The target is a profilin-like protein from Veneridae.

Target sequence: MNGLGWYHEGSILATGLDSAGNMRMSWDDHIKELQKRGADEACICGHDGNMWAKSAGFNASQREIATVIKAAKDEPISDDEKLELDKVPFMKIDSLKGEHTGCNLVSKNSGEKVFCCVACSNKAVVFVTKTGQHQRKAVGICEYQVKYLKDAGY

Starting minibinder sequence: QNAENRSDEELQKLYRRMREAAEGVTDPDEMKRIYEQAIREVKAAAPRNSGIDPDSVEAFISYMENEMDYRIEELKEAEEEEEEQ

The predicted pose of the binder on its target:
């Protein structure tokens, strides 16, 4: 087991690498921590949209994730691409204003909206969702995780 | 798909104009007025423009109302901190 770009659920070899090469927490452990901090759903993936870990209810496809990552990077979305997560359409509201590349999105469904914050580190992209009026908490959780990953060399 | 993307871009432009108007504002009541005016503009424009996706309008208004509440609370907390110093 080499540590880069891999995930091995439930194994003592399961790791997310930091910049020093230290084994700290599995990617699944990072997802659990995000949910403990208040994320409803979460995902950590590569910039290509390959999921490293996700919460049970984060059911977006790799194609959907890749398109949202383009929006997070302020890259053009082609005519055949849809800004969706789990087949639910989203609207990009705005790019993040702080030190991290990313964006905020809101679901275009009827009823209670889902807010999604997406933020990028060098190697990873973090998605955090929340329902209701908690959009600022989702941003805080998402940015905290990205800063942690950047400091760890991700 | 192209029509929805252009509709969302128009709402994003309105949001950015509102945010520019709100830049530097420290009065919670003025912040509230700026956000409420932008929400009224979106609501007034949507029926007149068949290219605007009503689901995008609803998502946008939900976001703006929540953001308004946050910004107002943030400004009130800043006023309280200054009064305590």
């Amino acid at each position: 087991m080499n540590g880069l770009g891999w995930y091995h659920e439930g194994s003592i070899l399961a790791t997310g690498l930091d910049s020093a090469g230290n084994m700290r927490m599995s990617w699944d452990d990072h997802i659990k921590e995000l949910q403990k901090r208040g994320a409803d759903e979460a995902c950590i993936c590569g910039h290509d949209g390959n999921m490293w870990a996700k919460s049970a209810g984060f059911n977006a496809s790799q194609r959907e994730i890749a398109t949202v990552i383009k929006a997070a990077k302020d890259e053009p979305i082609s005519d055949d691409e849809k800004l969706e997560l789990d087949k639910v359409p989203f609207m990009k509201i705005d790019s993040l204003k702080g030190e991290h590349t990313g964006c905020n999105l809101v679901s275009k469904n009827s009823g209670e909206k889902v807010f999604c914050c997406v933020a990028c580190s060098n190697k990873a992209v973090v998605f955090v969702t929340k329902t209701g009026q908690h959009q600022r908490k989702a941003v805080g959780i998402c940015e905290y995780q990205v800063k942690y990953l950047k400091d760890a060399g991700y | 798909q192209n029509a929805e993307n252009r509709s969302d871009e128009e709402l994003q432009k309105l949001y950015r104009r509102m945010r520019e108007a709100a830049e530097g504002v420290t009065d919670p009541d003025e912040m509230k007025r700026i956000y409420e005016q932008a929400i009224r503009e979106v609501k007034a424009a949507a029926p007149r423009n068949s290219g605007i996706d009503p689901d995008s309008v609803e998502a946008f208004i939900s976001y703006m109302e929540n953001e308004m509440d946050y910004r107002i609370e943030e400004l009130k907390e800043a006023e309280e901190e200054e009064e305590e110093q």

Every structure and binding outcome here comes from computation, not from experimental measurement.

## Position 2

How would you describe the impact on binding of alanine in place of the binder's Asn2?

Result: Negligible, by prediction. Asn2, in helix 1, hydrogen-bonds to the target's loop residue Asp79. Alanine has no polar group and loses that contact, which appears dispensable. The starting sequence remains the working design.

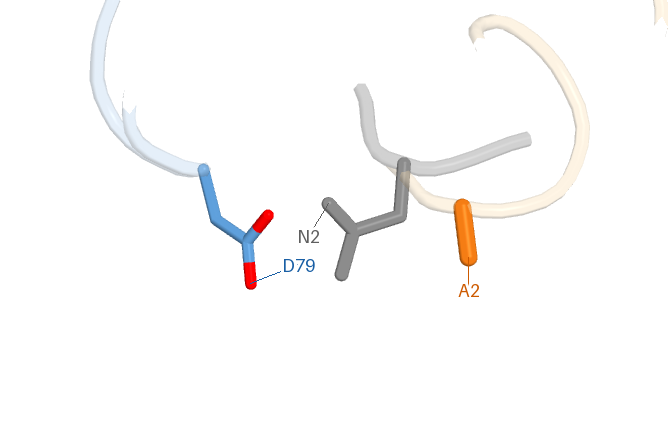
Alanine in place of Asn2 near Asp79, with the old side chain gray, the new one orange and target residues blue. Each close-up shows one of several predicted models, with close polar atoms joined by dashes; the discussion ignores those that don't recur across predictions.

## Position 66

Does isoleucine in place of the binder's Asn66 disrupt association?

Result: No, predicted association is about the same. In helix 3, isoleucine still rests against the target's Gln133 and Gln135 but gives up the hydrogen bond to Gln135. New hydrogen bonds from the binder's Glu67 and Tyr70 may compensate. The swap is not kept.

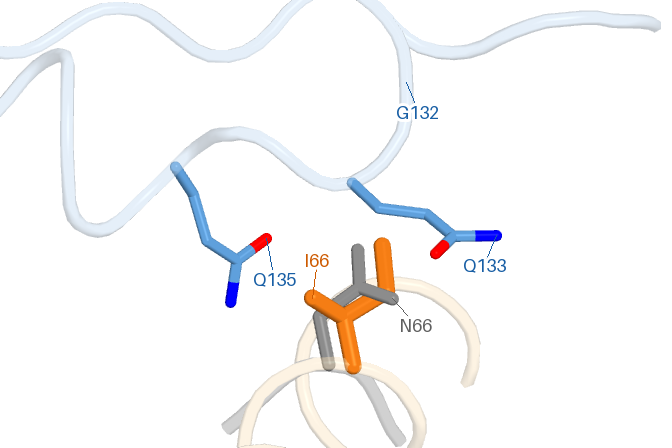
Isoleucine in place of Asn66, with target Gly132, Gln133 and Gln135.

## Positions 56 and 67

With tryptophan in place of both Ser56 and Glu67 in the binder, would binding remain the same?

Result: No, it is predicted to fall sharply. These helix 3 residues provide a hydrogen bond to the target's Lys108 and a salt bridge to its Arg136, respectively. The variant has no reliable modelled placement and is dropped. Either bulky ring could be responsible.

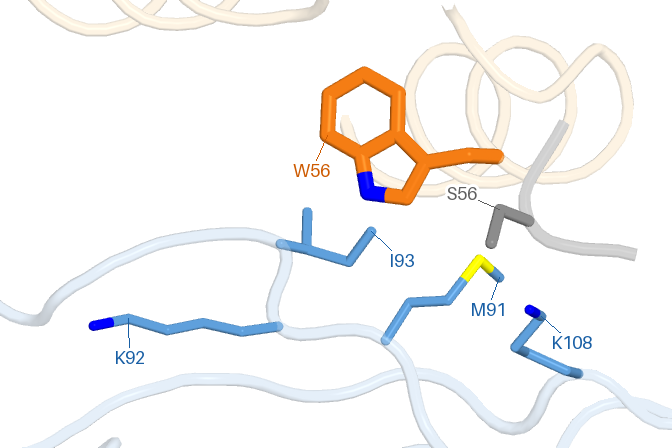
Tryptophan in place of Ser56, with target Met91, Ile93 and Lys108.

## Position 63

How is the thermodynamic favourability of binding affected by phenylalanine in place of the binder's Tyr63?

Result: It goes up in the prediction. This helix 3 ring keeps its seat on the target's strand residues Ile93, Val106 and Phe115, though contact with Gln135 lapses. The swap removes only a hydroxyl, so this greasy patch probably prefers a wholly nonpolar ring. The variant becomes the working design.

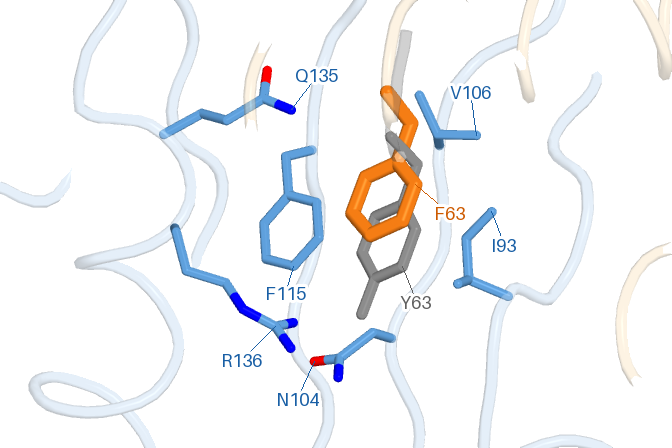
Phenylalanine in place of Tyr63, with target Ile93, Val106, Phe115 and Gln135.

## Positions 12 and 58

Do tyrosine in place of the binder's Gln12 and arginine in place of its Glu58 raise, lower or preserve binding?

Result: They lower predicted binding greatly, and the variant is discarded. Gln12, in helix 1, hydrogen-bonds to the target's Lys92 backbone, while Glu58, in helix 3, forms a salt bridge with target Lys113. Arginine might repel that lysine, or tyrosine might fit poorly, but the variant's placement is too uncertain to tell.

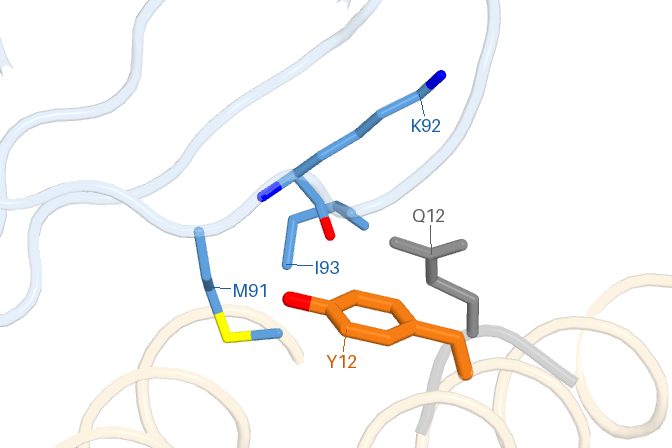
Tyrosine in place of Gln12, overlaid on the earlier design's pose, with target Met91, Lys92 and Ile93.

## Position 71

True or false: leucine in place of the binder's Arg71 changes binding very little?

Result: True, as modelled. Neither side chain makes lasting contact with the target from this helix 3 position, which probably explains the indifference. Arg71 stays.

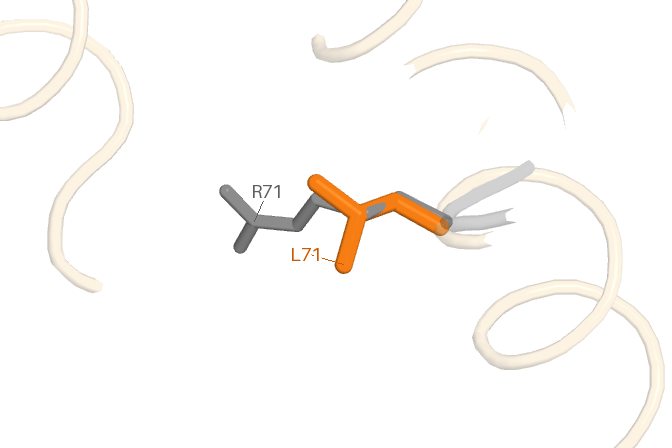
Leucine in place of Arg71, with no target residue near enough to draw.

## Position 63

What impact does lysine in place of the binder's Phe63 have on binding?

Result: Strongly negative, by prediction. The ring that covers the target's Ile93, Val106 and Phe115 is gone, and no dependable bound arrangement emerges. Burying a charge against these nonpolar side chains is probably too costly. Phe63 stays.

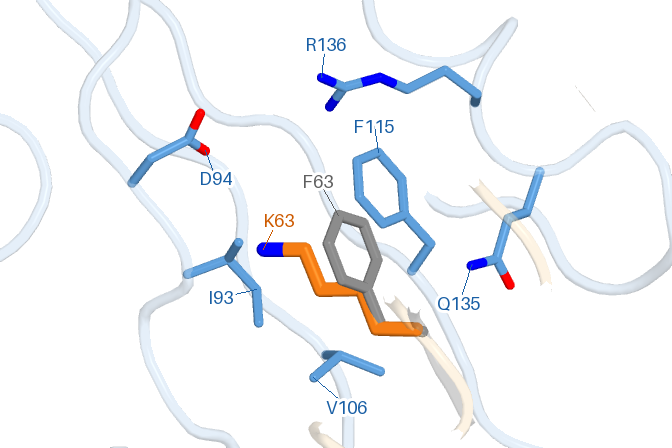
Lysine in place of Phe63, overlaid on the earlier design's pose, with target Ile93, Val106 and Phe115.

## Positions 58 and 63

Do tryptophan in place of the binder's Glu58 and valine in place of its Phe63 disrupt association?

Result: No, computed association is essentially unaffected. Tryptophan gives up the salt bridge and only grazes the target's Lys113. Valine still reaches target Ile93, Val106 and Phe115, suggesting that nonpolar character matters more here than an aromatic ring, although the swaps could offset each other. Neither is kept.

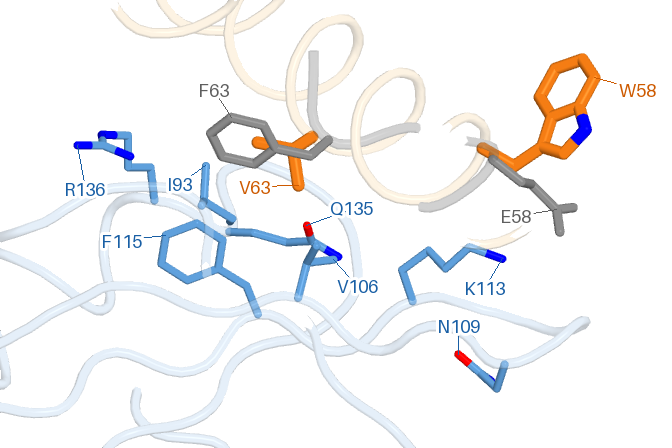
Valine in place of Phe63 and tryptophan in place of Glu58, with target Ile93, Val106, Lys113 and Phe115.

## Positions 12 and 70

With arginine in place of the binder's Gln12 and glycine in place of its Tyr70, would binding remain the same?

Result: Yes, the prediction is about level. Like glutamine, arginine hydrogen-bonds to the target's Lys92 backbone and lies against Ile93. In helix 3, glycine surrenders tyrosine's packing on target His134, Arg136 and Lys137, merely brushing His134. The working design is unchanged.

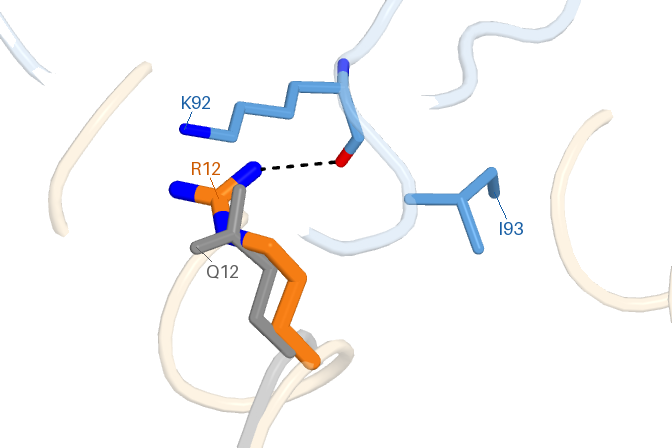
Arginine in place of Gln12, with target Lys92 and Ile93.

## Position 70

How does leucine in place of the binder's Tyr70 affect the favourability of binding?

Result: It hardly moves in the model. Leucine keeps contact with the target's His134 and Lys137 but loses Arg136. An aromatic ring seems unnecessary against this polar stretch. The swap is not adopted.

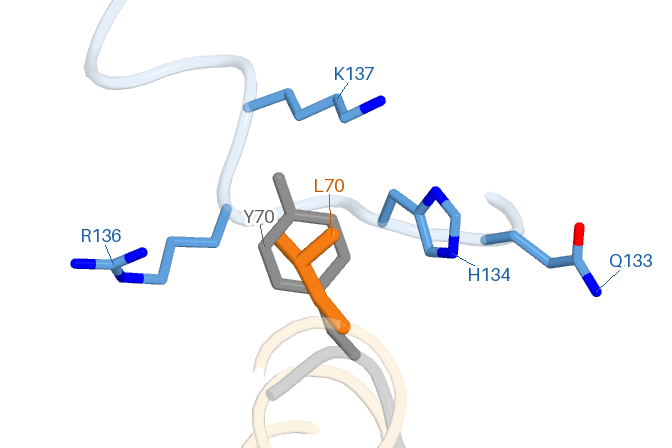
Leucine in place of Tyr70, with target His134, Arg136 and Lys137.

## Positions 62 and 70

Do alanine in place of the binder's Ser62 and glycine in place of its Tyr70 raise, lower or preserve binding?

Result: They raise predicted binding, and both enter the working design. Alanine, in helix 3, rests on the target's Lys113 as serine does, while glycine sheds most of tyrosine's contacts. Elsewhere, binder Arg16 gains a salt bridge to target Asp94, and binder Phe63 reaches target Asn104. The binder's Arg19 no longer sits near the like-charged target Arg136, though binder Glu67 loses its salt bridge there.

Smaller side chains may let the binder settle better, and alanine favors a helix more than serine does. Neither swap is tested alone, so the credit belongs to the pair.

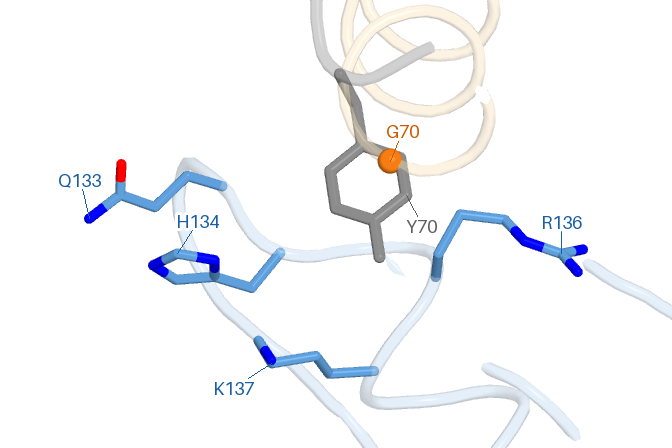
Glycine in place of Tyr70, with target His134, Arg136 and Lys137.

## Position 5

True or false: lysine in place of the binder's Asn5 changes binding very little?

Result: True, according to the prediction. Asn5, in helix 1, has no stable contact, whereas lysine forms a salt bridge with the target's Asp79 and a hydrogen bond to its Ile77 backbone. As at position 2, bonds to this region seem worth little, perhaps because water competes for them. Asn5 stays.

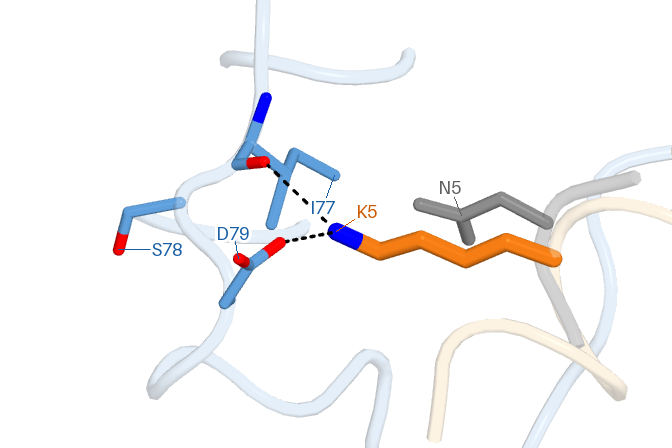
Lysine in place of Asn5, with target Ile77 and Asp79.

## Positions 62 and 71

How would you describe the impact of phenylalanine in place of the binder's Ala62 and tyrosine in place of its Arg71?

Result: Negative, by prediction. Phenylalanine touches the target's Gln135 as well as Lys113, and tyrosine lies against target Arg136, as Arg71 now does. However, binder Ser56, Phe60 and Phe63 lose contact with target Met91, Ile93 and Asn104, respectively. One ring or both may nudge helix 3 off the strands. The variant is dropped.

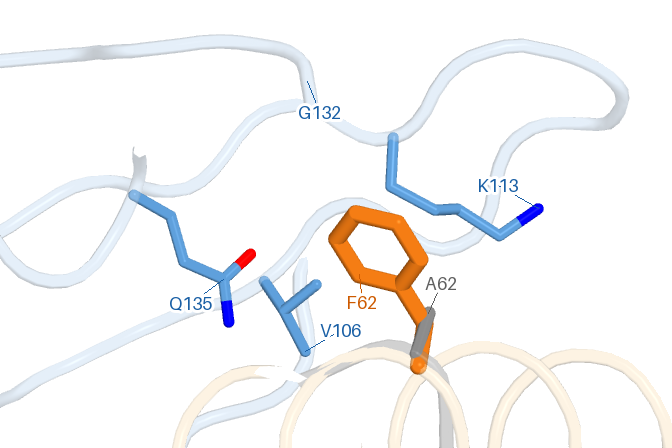
Phenylalanine in place of Ala62, with target Lys113 and Gln135.

## Positions 66 and 74

Do glutamate in place of the binder's Asn66 and arginine in place of its Glu74 disrupt association?

Result: Yes, predicted association suffers badly. In the working design, Asn66 touches the target's Phe115 and hydrogen-bonds to the backbone of Gly132, His134 and Gln135. Glutamate loses Phe115 and keeps only the His134 bond. Further along helix 3, arginine forfeits Glu74's salt bridge to target Arg136. Either change could do the harm, and neither is kept.

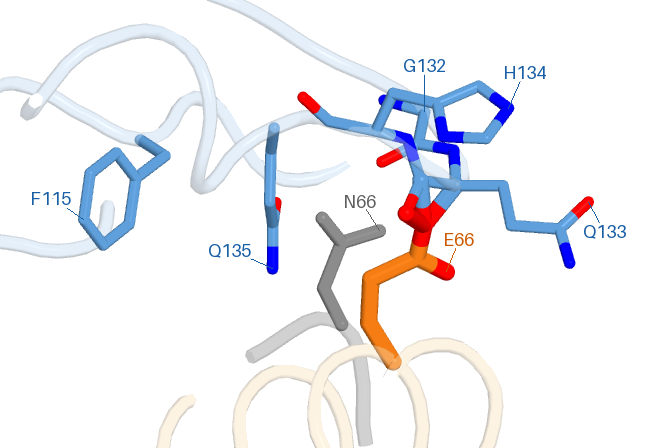
Glutamate in place of Asn66, with target Phe115, Gly132, His134 and Gln135.

## Position 66

If aspartate in place of the binder's Asn66 were the only difference, would binding remain the same?

Result: No, it is expected to decrease steeply. Aspartate keeps the backbone bonds to the target's His134 and Gln135 but loses Gly132 and Phe115. Binder Phe63 also slips off target Asn104 and Val106, and binder Arg16 loses its salt bridge. Since aspartate is nearly asparagine's shape and uncharged isoleucine is tolerated in the starting design, negative charge is the likely problem. Asn66 stays.

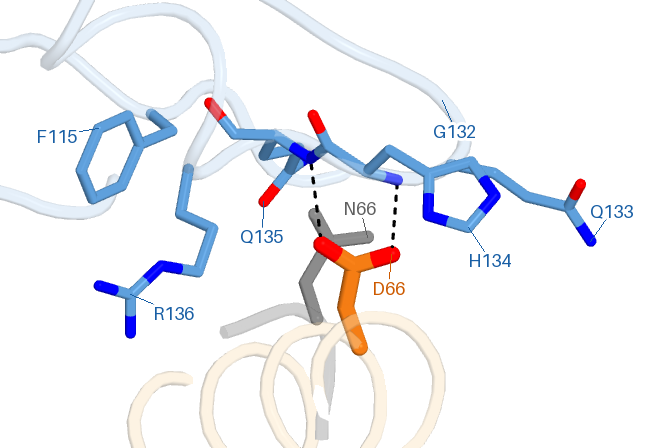
Aspartate in place of Asn66, with target Phe115, Gly132, His134 and Gln135.

## Positions 58 and 71

How is the favourability of binding affected by glycine in place of the binder's Glu58 and glutamine in place of its Arg71?

Result: It goes far down in the prediction. The swaps give up contact with the target's Lys113 and Arg136, respectively. The lost salt bridge may not be the whole explanation, since the variant with tryptophan at 58 also lacks it and holds level. Glycine might loosen helix 3 here, but its effect cannot be separated from glutamine's. Both are discarded.

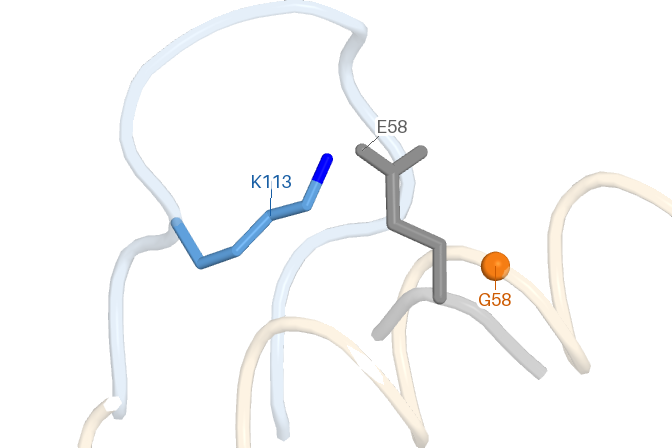
Glycine in place of Glu58, with target Lys113.

## Position 66

Does serine in place of the binder's Asn66 raise, lower or preserve binding?

Result: It preserves predicted binding. Serine packs less widely but still touches the target's Phe115 and bonds to the backbone of Gly132, His134 and Gln135. This supports the inference that the site accepts neutral side chains and resists acidic ones. The working design keeps Asn66.

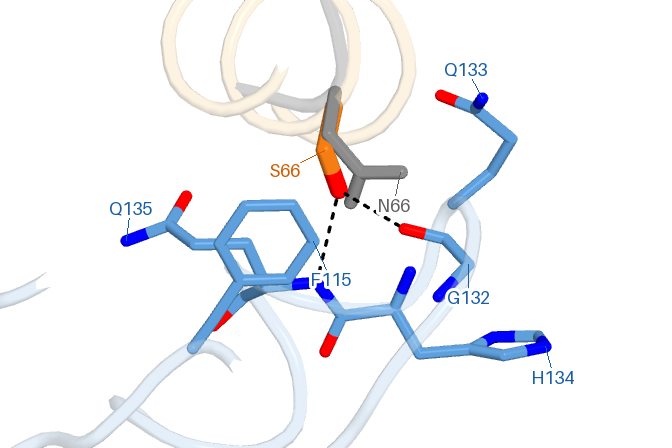
Serine in place of Asn66, with target Phe115, Gly132, His134 and Gln135.

## Positions 60 and 63

True or false: leucine in place of the binder's Phe60 and lysine in place of its Phe63 change binding very little?

Result: False; modelled binding deteriorates greatly, and the binder sits differently. Leucine loses the helix 3 ring's hold on the target's Met91 and Ile93. Lysine lies by target Ile93 and Asp94, away from Val106 and Phe115. Lysine alone is very damaging in an earlier variant, so leucine's share is unknown. Neither is kept.

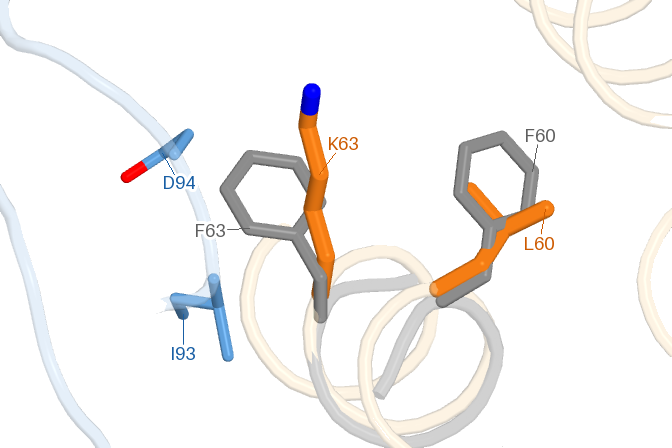
Leucine in place of Phe60 and lysine in place of Phe63, with the old binder overlaid on the new pose beside target Ile93 and Asp94.

## Positions 15 and 67

What impact do arginine in place of the binder's Tyr15 and serine in place of its Glu67 have on binding?

Result: Negligible, by prediction. In helix 1, arginine keeps tyrosine's packing on the target's Ile93 and Asp94 and adds a salt bridge to Asp94. Binder Arg19 also pairs with Asp94 while Arg16 lets go, so the charges may largely trade roles. Serine hydrogen-bonds to target Gln135, which Glu67 only touches. The working design stands.

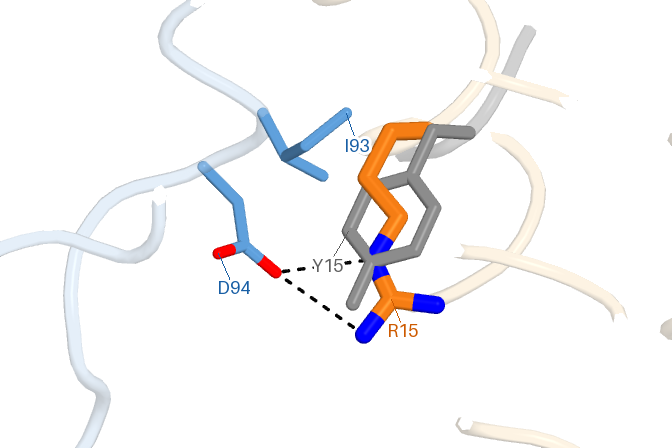
Arginine in place of Tyr15, with target Ile93 and Asp94.

## What the target wants

The best design carries alanine in place of Ser62, phenylalanine in place of Tyr63 and glycine in place of Tyr70. Its predicted binding is far better than that of the starting design, and its interface is modelled with confidence.

Final sequence: QNAENRSDEELQKLYRRMREAAEGVTDPDEMKRIYEQAIREVKAAAPRNSGIDPDSVEAFIAFMENEMDGRIEELKEAEEEEEEQ

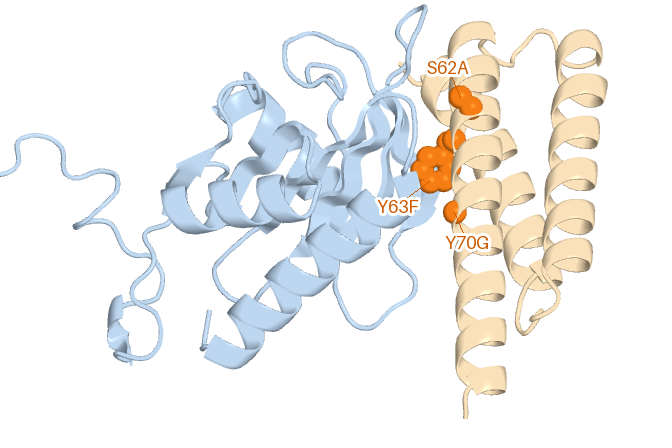
The final complex, with the target pale blue, the binder pale orange and side chains that differ from the start as orange spheres.

The predictions favor nonpolar cover for the target's Met91, Ile93, Val106 and Phe115, supplied by the binder's Phe60 and Phe63. At binder position 63, phenylalanine beats tyrosine, and valine is tolerated in a paired swap. Position 66 suits neutral asparagine or serine, able to bond to the target backbone at Gly132, His134 and Gln135. Small residues at 62 and 70 are favored together.

Around this core, the modelled binder offers acidic side chains to target Lys108, Lys113 and Arg136 (from Glu4 and Asp53, Glu58, and Glu74, respectively), Arg16 to target Asp94, and Gln12 to the target's Lys92 backbone. None of these links is shown to be essential on its own, and extra bonds near target Asp79 bring no predicted gain.

The predictions argue most clearly against lysine at binder position 63 and negative charge at 66. With less certainty about which swap is responsible, they also disfavor paired bulky rings at 56 and 67 or at 62 and 71, and the variants carrying arginine or glycine at 58.